Q: The target is a glycoside hydrolase family 108 protein from Vibrio: MNYPQEYLVAIDRILGHEGKYQNHYDDHGNWTGGKVGQGVRKGTKFGISAASYPDLDIKSLTREQVKEIYYRDFWLRLGGEAFHKALMYQILDASVHHGCWRAIVFLQRCVNANPDGYYGPKTEAAVKAAELNDTLMLFIAERLDFMNDLTLWAQFSRGWSQRIVENLRFAALDN

The starting minibinder is: MEKKVKVVIKVSKTANGERYRLYALVDDKEVSMTPNEPYDSKIKPFGMWVLVDGERKWVEATIEELQ

A: All the structures and binding effects discussed here are computed predictions, not measurements.

Q: What does N36L/W49F do? In a binder loop, N36 rests on target S52 and P54 and makes a backbone-to-backbone hydrogen bond with S52. On strand 4, W49 covers target Y119, P121 and E124 and hydrogen bonds to E124.

A: It gives a predicted gain and becomes the reference, the design that further mutants are built on and compared with. L36 keeps the same contacts, while F49 loses the hydrogen bond and adds target G120. Both sites may suit nonpolar packing, but neither mutation can be credited alone.

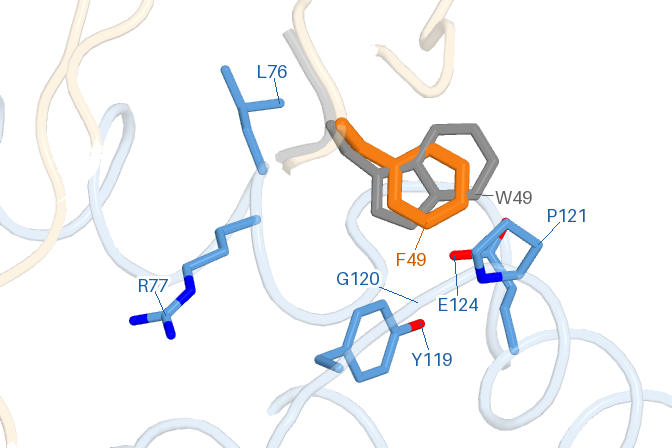
W49F near target Y119, G120, P121 and E124, with the old side chain gray, the new one orange and target residues blue. Dashes in these pictures mark polar contacts in a single prediction; the discussion ignores those that don't recur across predictions.

Q: And E37M/W58Y? Binder loop residue E37 forms a salt bridge with target R77, and W58, on strand 5, lies over target G120 and P121.

A: The predicted loss is large. No reliable binding arrangement emerges, so there are no new contacts to read. Removing the charge pair, shrinking the aromatic ring or both could be responsible.

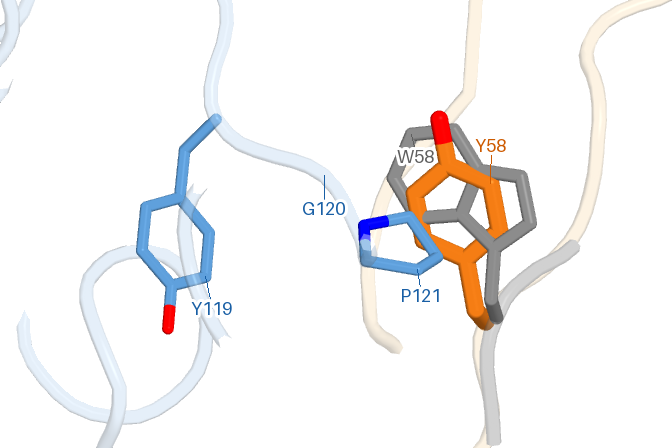
W58Y beside target Y119, G120 and P121.

Q: E37N/R56M also replaces that glutamate. Binder R56, on strand 5, hydrogen bonds to the backbone of target L76 and G79, rests against G79 and forms a salt bridge with E124. What happens?

A: There is a large predicted loss, and the binder cannot be placed with confidence. Methionine has neither arginine's charge nor its side-chain hydrogen bond donors, which plausibly matters, though E37N may contribute.

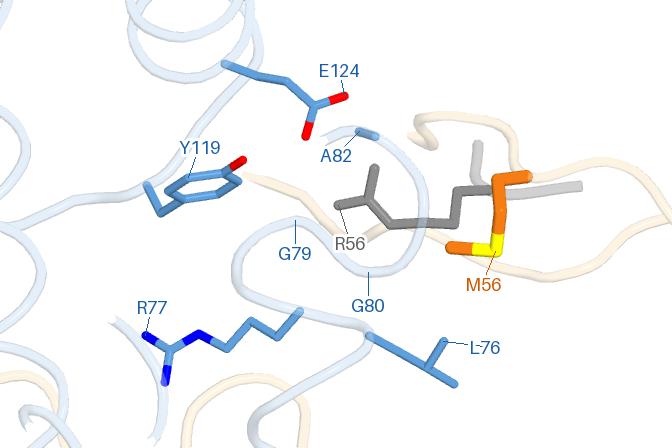
R56M, laid onto the reference's pose, near target L76, G79 and E124.

Q: What about P35A/F46M, both in binder loops? P35 nestles among target Y53, F74 and C100, and F46 leans on target Y118.

A: Predicted binding is about the same, so the reference stays. A35 only grazes target S52, and M46 still meets Y118. Binder L36 loses its contacts, while binder P38 finds target W101, so the loop may compensate by resettling.

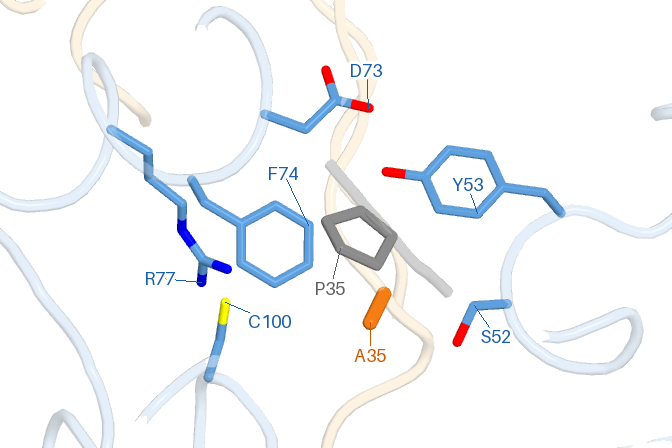
P35A among target S52, Y53, F74 and C100.

Q: How does L36M fare? In the reference, this leucine touches target S52 and P54, with a backbone hydrogen bond to S52.

A: A predicted gain makes it the new reference. M36 holds the same contacts, and binder N16 now touches target K35. The flexible methionine may fit this surface better, although its unchanged partners do not explain the gain.

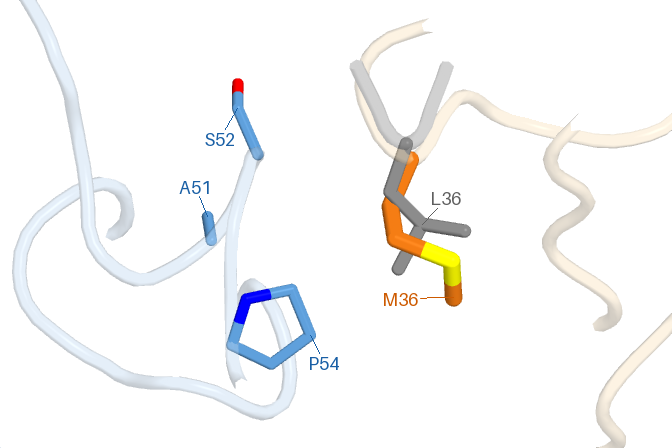
L36M next to target A51, S52 and P54.

Q: In S32R/L51V, the serine on binder strand 3 starts against target R72, and the leucine on strand 4 against target L76. What is the result?

A: This mutant shows a large predicted loss. R32 hydrogen bonds to the backbone of target R72 and touches R72, D73 and L76, but V51 has no stable contact and binder N16 leaves target K35. Valine may be too short to reach L76, or arginine may be unwelcome beside another positive charge.

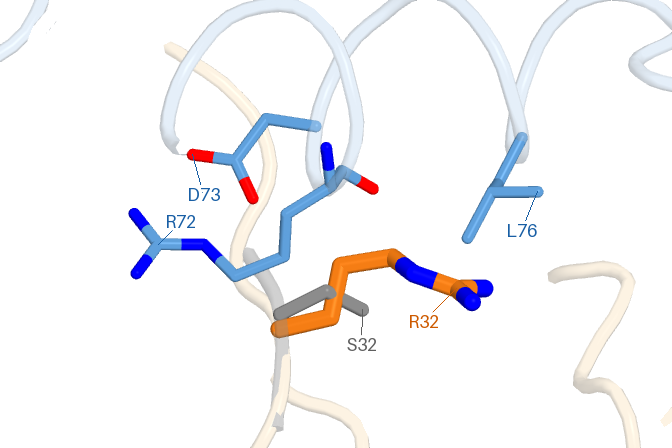
S32R with target R72, D73 and L76.

Q: Binder V31, on strand 3, only brushes target R72. Does V31T matter?

A: The prediction is essentially unchanged. Threonine, similar in shape but more polar, brushes R72 just as lightly, which suggests a peripheral position.

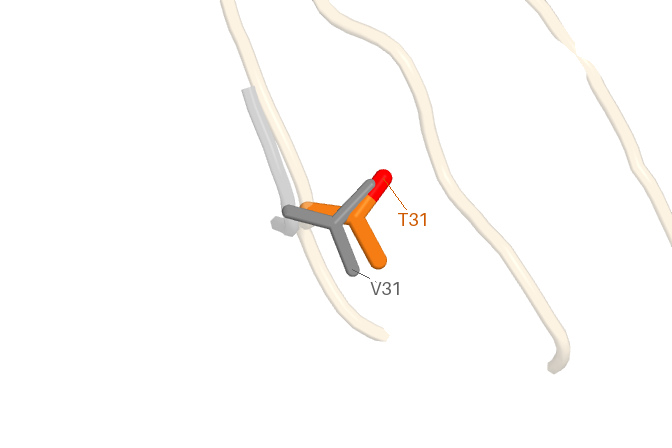
V31T, with no target residue near enough to draw.

Q: What if that valine changes in V31L/M36H, along with the methionine lying on target S52 and P54?

A: That brings a predicted loss. The backbone of L31 hydrogen bonds to target R72, but H36 makes no lasting contact. Binder N16 and R19 also let go of target K35 and A51, respectively. The rigid, more polar histidine may unseat the loop, though the pair does not isolate it.

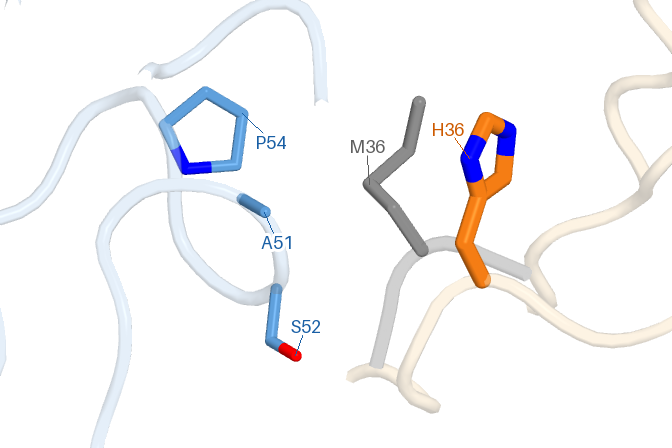
M36H near target A51, S52 and P54.

Q: How about S32D/W58F? Binder S32 touches target R72, and W58 covers target G120 and P121.

A: A large loss is predicted. The binder shifts, and the backbone of D32 hydrogen bonds to target R77, while F58 keeps the tryptophan's partners. Other hydrogen bonds appear, but binder M33 leaves target Y53, binder Y20 leaves target Y118, and binder R21 approaches the likewise positive target R72. Lost packing and repulsion may outweigh the new bonds, with either mutation a possible cause.

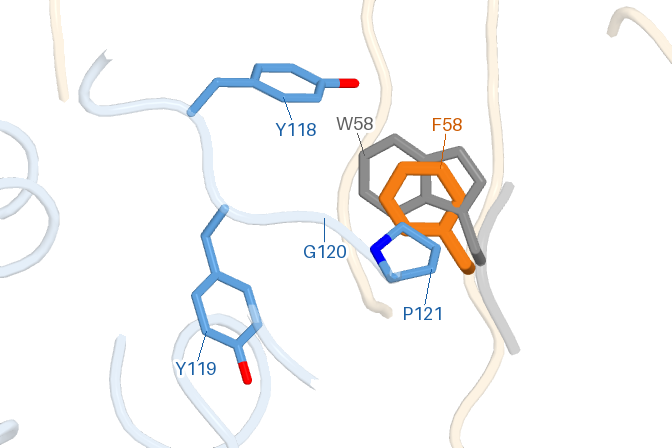
W58F by target Y118, Y119, G120 and P121.

Q: What does F46Q do to the binder loop whose phenylalanine leans on target Y118?

A: It makes little predicted difference. Q46 has no persistent contact, but binder P45 settles on Y118 and the backbone of binder I43 hydrogen bonds to it. The neighbors seem able to cover for the ring.

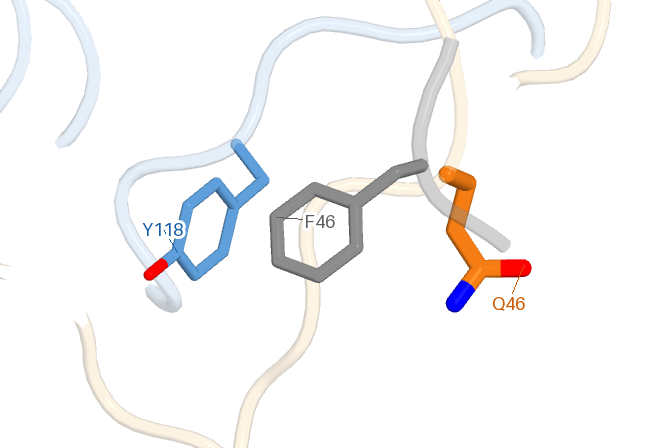
F46Q beside target Y118.

Q: And P35M/L51Y? Binder P35 sits among target S52, Y53, F74 and C100, while L51 meets target L76.

A: The pair produces a large predicted loss. M35 keeps all those partners except F74, and Y51 still reaches L76, but the binder moves. Its R21 trades a hydrogen bond to target S52 for one to A51, and its S32 leaves target R72. One or both replacements may be too bulky for the original fit.

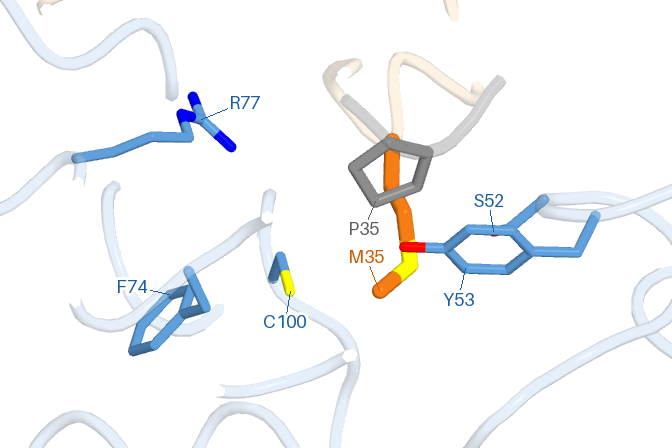
P35M among target S52, Y53, F74 and C100.

Q: Binder R19, on strand 2, hydrogen bonds to the backbone of target T32 and A51. What follows from R19M?

A: Neither a clear gain nor a loss is predicted. M19 has no regular partner, while binder R21 picks up target Y53. Those hydrogen bonds may be worth little overall, perhaps because water can replace them.

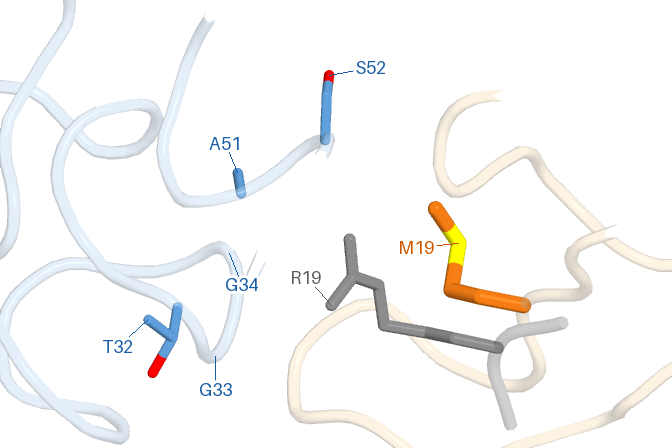
R19M near target T32, G33 and A51.

Q: What about L51I, where the binder's leucine meets target L76?

A: Predicted binding holds level. I51 still touches L76, though binder Y20 loses target Y118. A nonpolar side chain of leucine's size seems sufficient, consistent with the losses in the paired mutants carrying smaller valine or larger tyrosine.

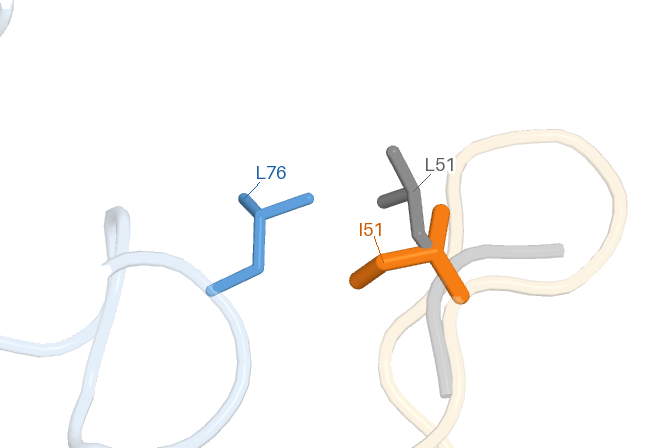
L51I next to target L76.

Q: How does S32A/I43K compare? Binder S32 rests on target R72, and loop residue I43 on target D116 and Y118.

A: It yields a predicted gain and takes over as the reference. A32 stays on R72, and K43 touches only Y118, while binder N16 and Y20 lose their packing contacts. The contacts do not explain the gain. Alanine may suit the nonpolar stretch of R72, or lysine the nearby acidic D116, but no salt bridge appears and the effects cannot be separated.

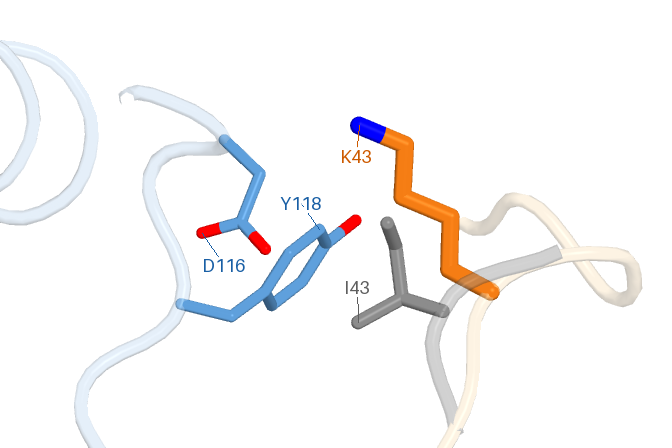
I43K with target D116 and Y118.

Q: Binder R56 now hydrogen bonds to the backbone of target L76, R77 and G79, lies against G79 and pairs with E124. What does R56K do?

A: The result is a predicted loss. K56 keeps the salt bridge and the bond to G79, but loses the other two bonds and the packing. Charge alone is apparently not enough, since arginine's broad guanidinium group can reach several backbone carbonyls at once.

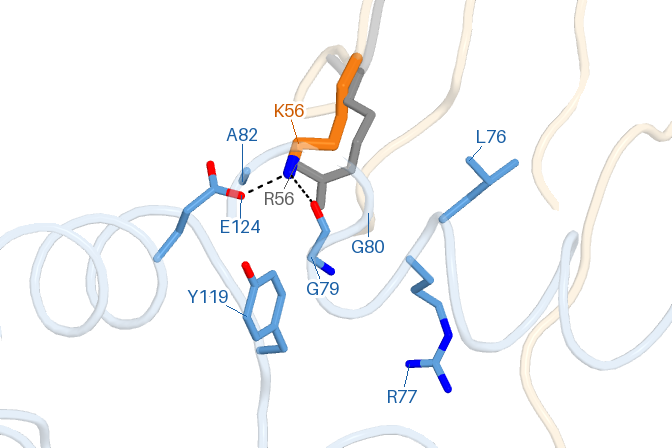
R56K near target L76, R77, G79 and E124.

Q: What of M36K/E37Y? Binder M36 lies on target S52 and P54, and E37 now only skims target C100 and W101.

A: Here the predicted loss is large. Y37 hydrogen bonds to target R77 and touches R77 and C100, but K36 comes away from the target. Binder R19 loses both hydrogen bonds, and binder P35 leaves target S52. A charge at 36 or a bulky ring at 37 may pull the loop out of place.

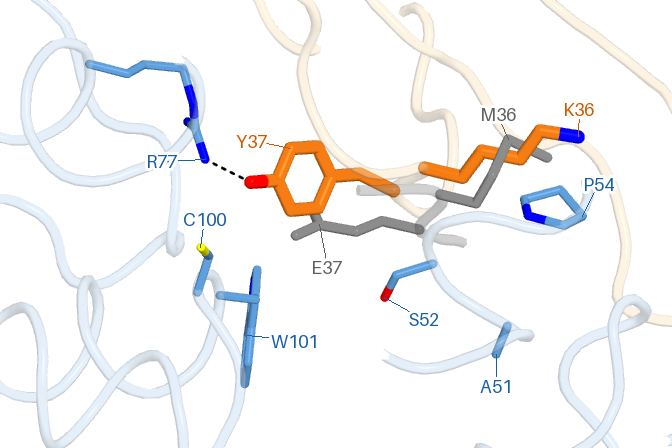
M36K/E37Y with target S52, P54, R77 and C100.

Q: And E37L/R56V, which replaces that lightly engaged glutamate and the arginine holding target L76, R77, G79 and E124?

A: It leads to a large predicted loss, with no dependable placement of the binder. Valine can supply none of the arginine's polar contacts, a likely cause given R56K. Still, every mutant that changes E37 also fares badly, so E37L may share the blame.

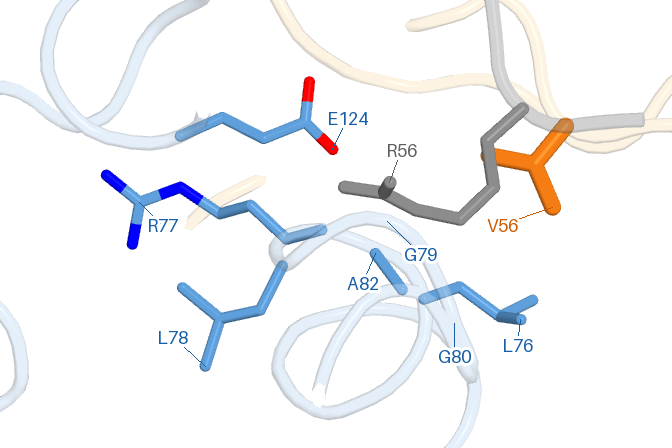
R56V near target L76, R77, G79 and E124.

Q: Which design is best overall?

A: The one carrying S32A/N36M/I43K/W49F, with a large predicted gain over the start and a confidently modelled interface: MEKKVKVVIKVSKTANGERYRLYALVDDKEVAMTPMEPYDSKKKPFGMFVLVDGERKWVEATIEELQ

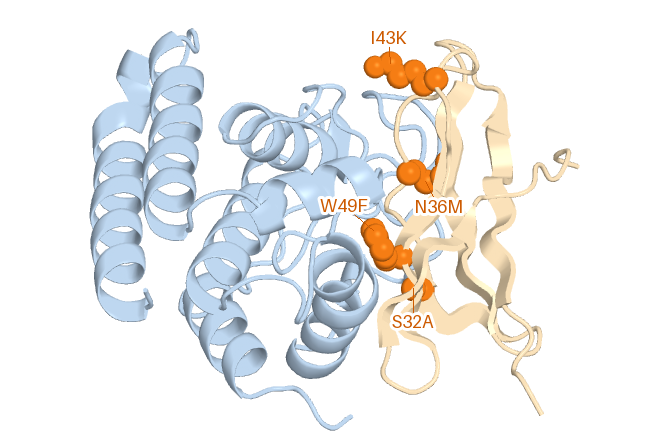
The whole final complex, with the target pale blue, the binder pale orange and side chains that differ from the start as orange spheres.

Q: What does this target want from a binder?

A: The predictions most clearly favor arginine at binder position 56, bonding to the backbone of target L76, R77 and G79 while pairing with E124. Beside it, they favor binder aromatics F49 and W58 over target Y119, G120 and P121, though these change only in pairs, and leucine or isoleucine at 51 against target L76.

Along the binder's third strand and the following loop, they favor a small residue at 32, proline or possibly alanine at 35, and methionine at 36 on target S52 and P54. Lysine at 43 is favored together with alanine at 32. Binder positions 19, 31 and 46 appear more tolerant.

They argue against replacing R56, even with lysine. Less certainly, because the evidence comes from pairs, they discourage a charge at 32, bulk at 35, histidine or lysine at 36, replacing E37, resizing 51 and shrinking the ring at 58.